Mutating a nanobody against a Bacteroidota metallophosphoesterase

The target is a metallophosphoesterase from Bacteroidota, possibly a single domain of it: MLMAFIDTNPMIPEFYKNSEYGPHVAGQQPERQLDWLDKLLANSDARWKIVVGHHPVYTAGPRTENYDTLAVRKALQPVLEKHKVDVYLSGHEHSMQHLKNSHEHFHQFISGAGSEVTPVRQNLTYNRFVAAEYGFMYFAVNARQLRCSIVDHEGKTTYSTVVSK

The starting nanobody, numbered sequentially along its chain: QVQLVESGGGLVQAGGSLRLSCAASGYTSSIFAIGWFRQAPGKEREGVAAMLLGIGILLYADSVKGRFTISRDKGKNTVYLQMDSLKPEDTATYYCAANLRGYGGAEFSQWGQGTQVTVSS

All structures and outcomes here are computed, and none was measured experimentally.

The first trial changed N to I at position 99, in CDR3, and the modelled interface deteriorated. Both side chains lay against the target's F5, so the greasier one found no new partner. Elsewhere, the binder's I55 gained the target's G91, but its E107 stopped nestling against the target's L2 and M3. The starting design remained the parent.

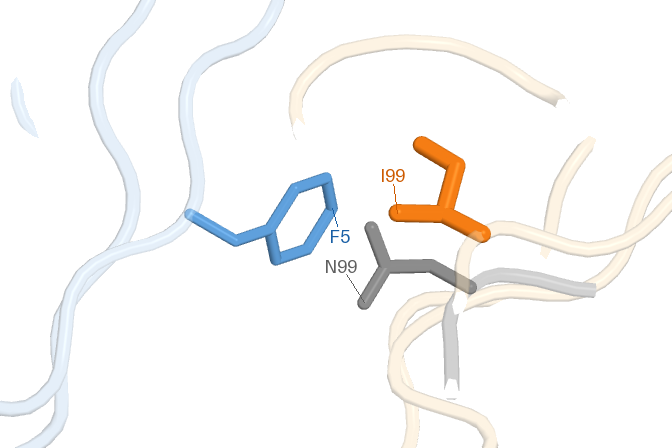
N to I at position 99 near F5, with the old side chain gray, the new one orange and target residues blue. Dashes in these pictures mark polar contacts in a single prediction; some don't hold up in repeat predictions, and the text doesn't count them.

Trial 2 made two CDR2 mutations, G to S at position 56 and L to V at position 59. Predicted affinity was essentially unchanged, and neither was kept. S56 preserved the backbone hydrogen bonds to the target's S111 and M137 and added contact with F136. The shorter V59 still reached the target's F139 but not M3, and the salt bridge from binder D62 to target R147 disappeared. Gains and losses may have cancelled.

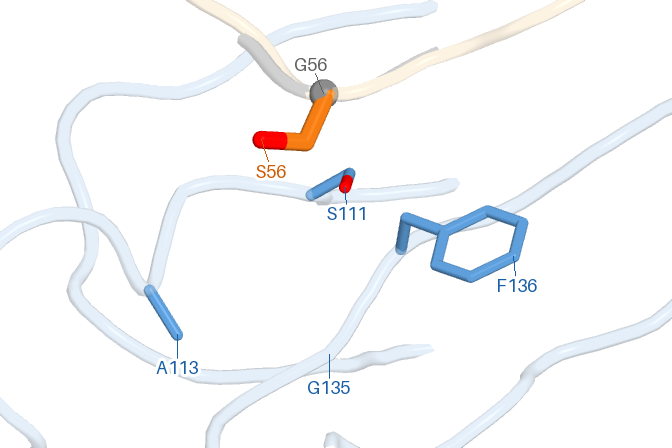
G to S at position 56, with target residues S111 and F136.

Trial 3 paired L to W at position 59 with G to N at position 102, in CDR3. The calculation strongly disfavored the pair and could not place the binder reliably. L59 had rested against the target's M3 and F139, while G102 only grazed F5 and D7. Tryptophan may be too bulky here, though either mutation could be responsible.

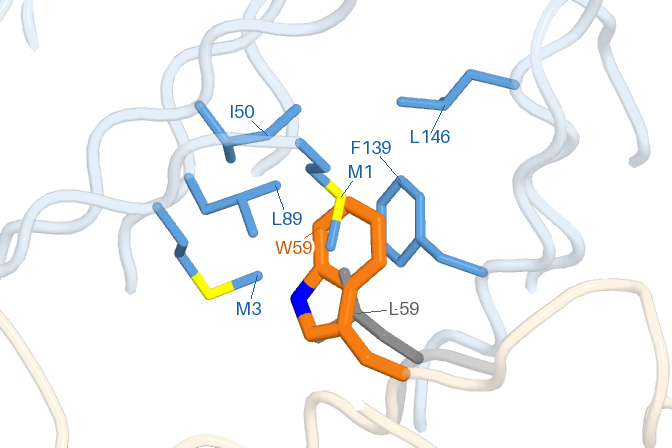
L to W at position 59, with target residues M3, L89 and F139.

Trial 4 changed A to L at position 33, in CDR1, and G to D at position 104, in CDR3. The result was far inferior by the score, with no dependable binding geometry. A33 had sat against the target's F5, and G104 had brushed F5, Q33 and W36. Both mutations enlarged small residues near aromatic rings, where room may be scarce.

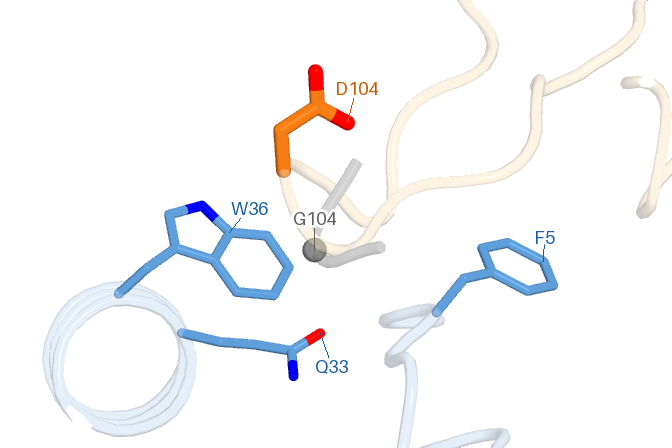
G to D at position 104, laid onto the parent's pose, with target residues F5, Q33 and W36.

Trial 5 combined I to E at position 55, in CDR2, with Y to L at position 103, in CDR3. Predicted affinity decreased sharply. E55 kept the backbone bond to the target's S111 and added a hydrogen bond to the backbone of G91. L103 lost tyrosine's faint contact with the target's Q33, and the binder's D62 lost its salt bridge. Burying a carboxylate may have cost more than one hydrogen bond repaid.

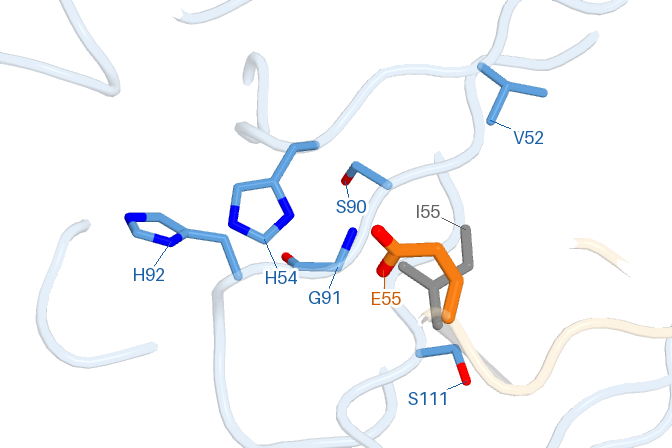
I to E at position 55, with target residues V52, G91 and S111.

In trial 6, L to G at position 58, in CDR2, came with Y to F at position 103, and the pair was predicted to destabilize the complex. G58 retained both backbone bonds to the target's M137 and F139, and F103 settled against R32 and Q33. However, the binder's E107 slipped away from the target's L2 and M3. Glycine's flexibility may suit this paired strand poorly.

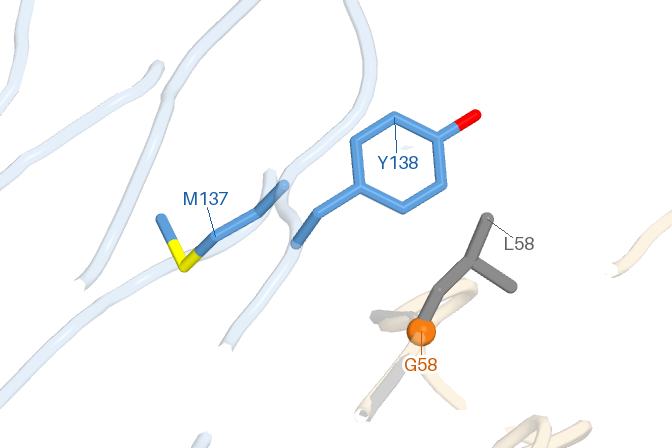
L to G at position 58, with target residues M137 and Y138.

Trial 7 changed A to S at position 106, in CDR3. The modelled interface improved, and this became the parent. Alanine had hardly met the target's F5, whereas serine formed a backbone-to-backbone hydrogen bond with it. The binder's G105 also gained a backbone bond to the target's Q33, and E107 traded its packing against L2 and M3 for L40. Since the new bonds use the binder's main chain, serine probably helped by reseating the loop.

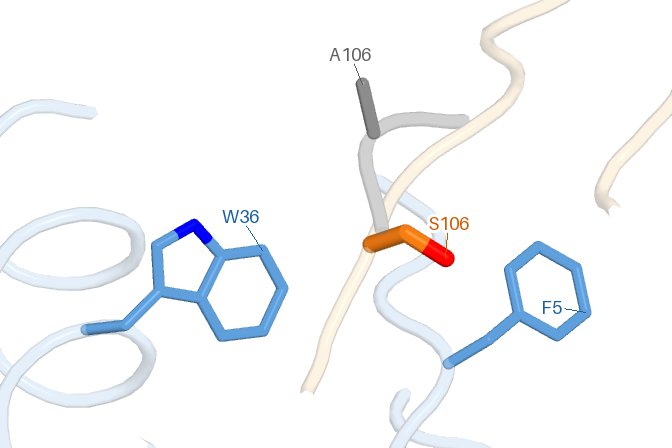
A to S at position 106, with target residues F5 and W36.

Trial 8 tried G to D at position 104 alone, and the calculation strongly disfavored it. Glycine had only skimmed the target's Q33, while aspartate pressed against W36. Binder Y103 gained contact with Q33, but both new backbone bonds from G105 and S106 vanished, as did the contact between binder F32 and target V52. The loop seems to need glycine's small size or flexibility here.

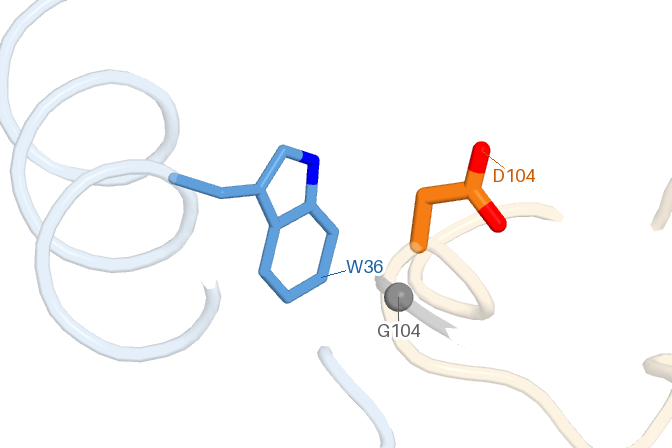
G to D at position 104 near target residue W36, with the old binder laid onto the new pose.

Trial 9 combined Y to L at position 103 with S to A at position 106, and was inferior by the score. In this parent, Y103 touched the target's Q28 and hydrogen bonded to the backbone of Q29, and leucine kept only the former. A106 lay against the target's L40, while the bond to F5 passed to the binder's G105, which released Q33. This suggests that the loop shifted along the target.

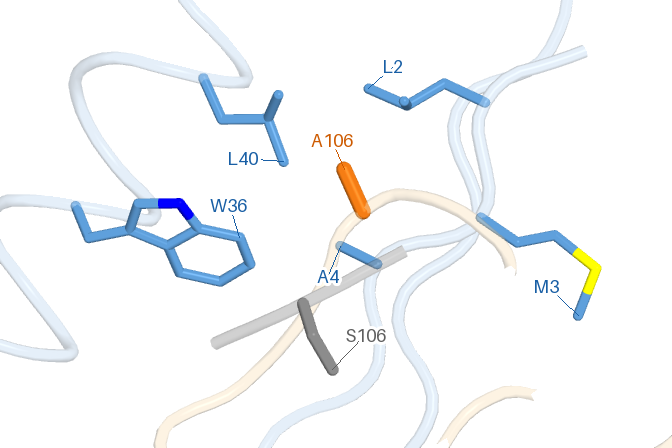
S to A at position 106 near target residues A4, W36 and L40, with the old binder laid onto the new pose.

Trial 10 changed S to F at position 106, and predicted affinity decreased. Phenylalanine kept the backbone bond to the target's F5 and spread across F5, I6 and D7, while binder R101 gained a salt bridge to D7. But the binder's G105 lost Q33 and its E107 lost L40. Those links to the helical part of the target may matter more than the added contacts.

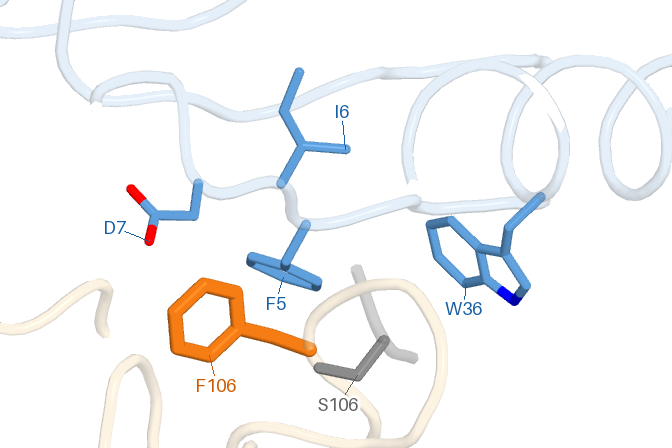
S to F at position 106, with target residues F5, I6, D7 and W36.

Trial 11 changed A to W at position 33, which was predicted to destabilize the complex severely. Alanine had fitted against the target's F5, but with tryptophan no convincing arrangement emerged. As with the earlier leucine, the likely problem was lack of space.

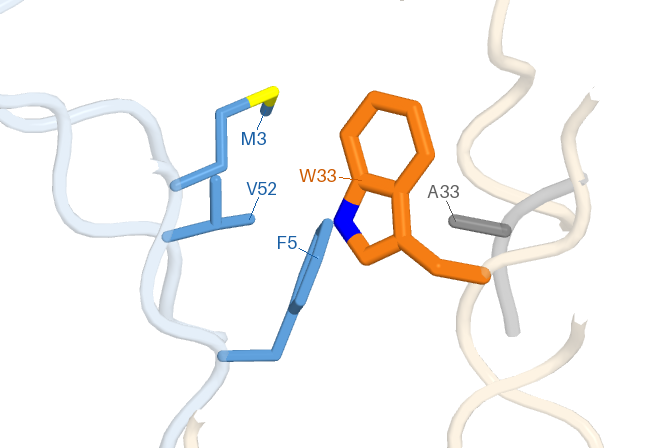
A to W at position 33, with target residues M3, F5 and V52.

Trial 12 paired I to M at position 57, in CDR2, with Y to L at position 103. The calculation favored the pair, and both were carried forward. M57 kept isoleucine's contacts with the target's L89, S111, M137 and F139 and extended to F109 and I110. The binder's I55 also gained the target's S90 and G91. L103 gave up Q28 and Q29 and only brushed D7 and H24. Methionine's longer, flexible chain is a plausible source of the gain, although it was not tested alone.

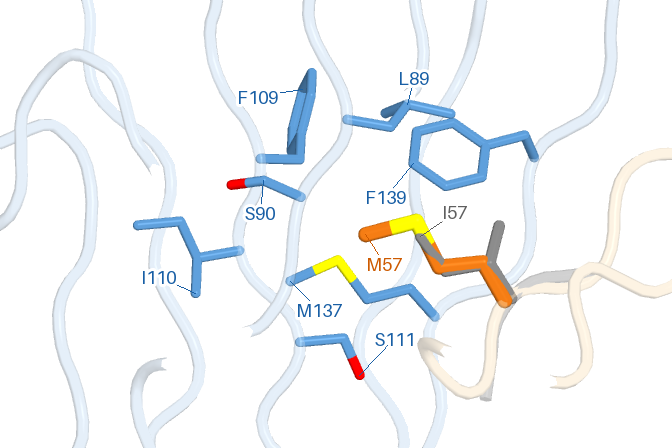
I to M at position 57, with target residues L89, F109, I110, M137 and F139.

Trial 13 changed M to N at position 57 and G to Y at position 105, in CDR3. The modelled interface deteriorated drastically, leaving the binder's placement uncertain. Asparagine is short and polar for the largely hydrophobic patch that M57 filled, and tyrosine could disturb the backbone bond from G105 to the target's Q33. Either might have been enough.

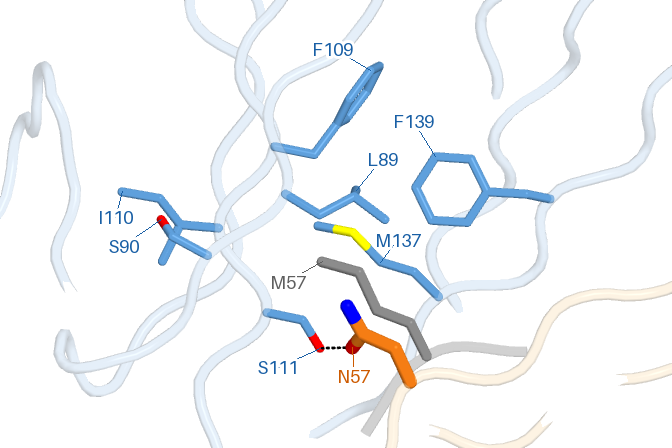
M to N at position 57, with target residues L89, F109, M137 and F139.

Trial 14 swapped I to L at position 55 and L to I at position 58. Predicted affinity increased, and this became the parent. L55 kept the target's S90 and the bond to S111 but lost L89 and G91. I58 matched leucine, with backbone bonds to the target's M137 and F139 and, as in this parent, side-chain contact with Y138. The contacts do not explain the gain, though isoleucine's preference for strands may have helped.

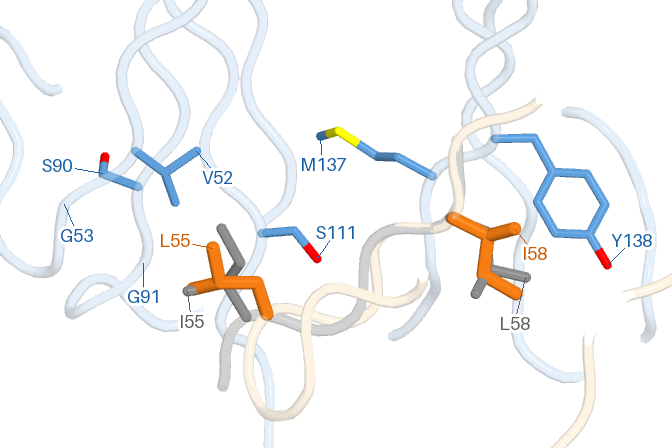
I to L at position 55 and L to I at position 58, with target residues S90, G91, S111 and Y138.

Trial 15 combined F to Y at position 32, in CDR1, with L to W at position 59. It was far inferior by the score and gave no trustworthy complex. F32 had leaned on the target's F5 and V52, a nonpolar setting for a hydroxyl. Tryptophan again replaced the leucine beside M3 and F139, adding to the suspicion of crowding without isolating it.

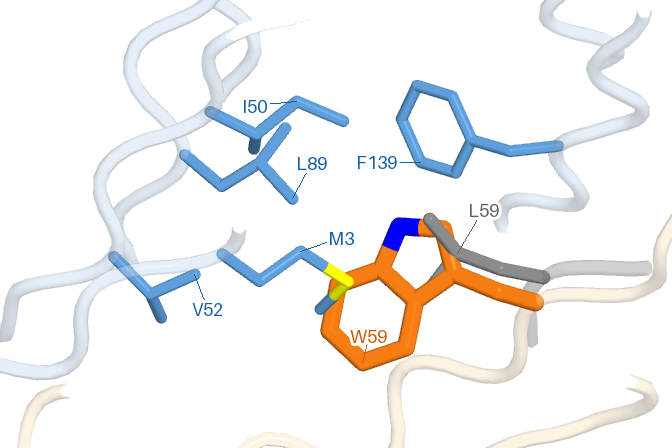
L to W at position 59, with target residues M3, V52 and F139.

Trial 16 changed M to I at position 57 and I to T at position 58, and the calculation strongly disfavored it. I57 no longer reached the target's F109 and I110, and T58 kept its backbone bonds but lost Y138. Despite new contacts elsewhere with the target's L89 and A4, the binder lost the bonds from G56 to M137, D62 to R147 and G105 to Q33. Reduced hydrophobic packing may have loosened the wider interface.

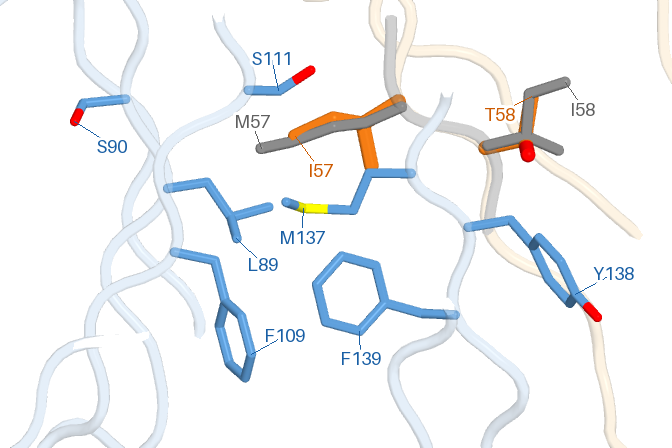
M to I at position 57 and I to T at position 58, with target residues F109, M137, Y138 and F139.

The best design came from trial 14 and carried L55, M57, I58, L103 and S106. Its interface was confidently modelled, and it was far superior to the start by the score.

Its sequence: QVQLVESGGGLVQAGGSLRLSCAASGYTSSIFAIGWFRQAPGKEREGVAAMLLGLGMILYADSVKGRFTISRDKGKNTVYLQMDSLKPEDTATYYCAANLRGLGGSEFSQWGQGTQVTVSS

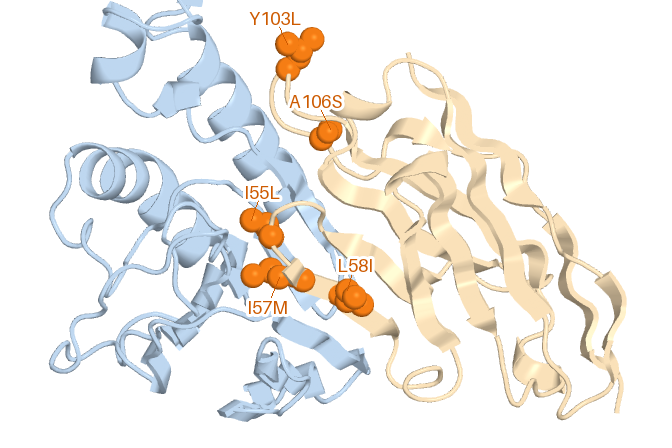
The final complex, with the target pale blue, the binder pale orange and side chains that differ from the start as orange spheres.

The predictions favor a binder that pairs its backbone, at positions 56, 58, 60 and 62, with the target strand from M137 to V141, with binder D62 reaching target R147. Along this stretch they favor hydrophobic side chains: leucine at 55, methionine reaching F109 and I110 from 57, isoleucine against Y138 at 58, and leucine between M3 and F139 at 59. Around the target's F5, they favor keeping the binder's F32, L52, N99 and a small A33. In CDR3, glycines at 104 and 105 and serine at 106 suit a loop that bonds to the target's F5 and Q33.

The clearest things to avoid are tryptophan at 33, aspartate at 104, isoleucine at 99 and phenylalanine at 106, each disfavored on its own. Charge at 55, polar residues at 57 or 58, glycine at 58, tyrosine at 32 or 105 and tryptophan at 59 are also suspect, although they were only tried alongside other mutations.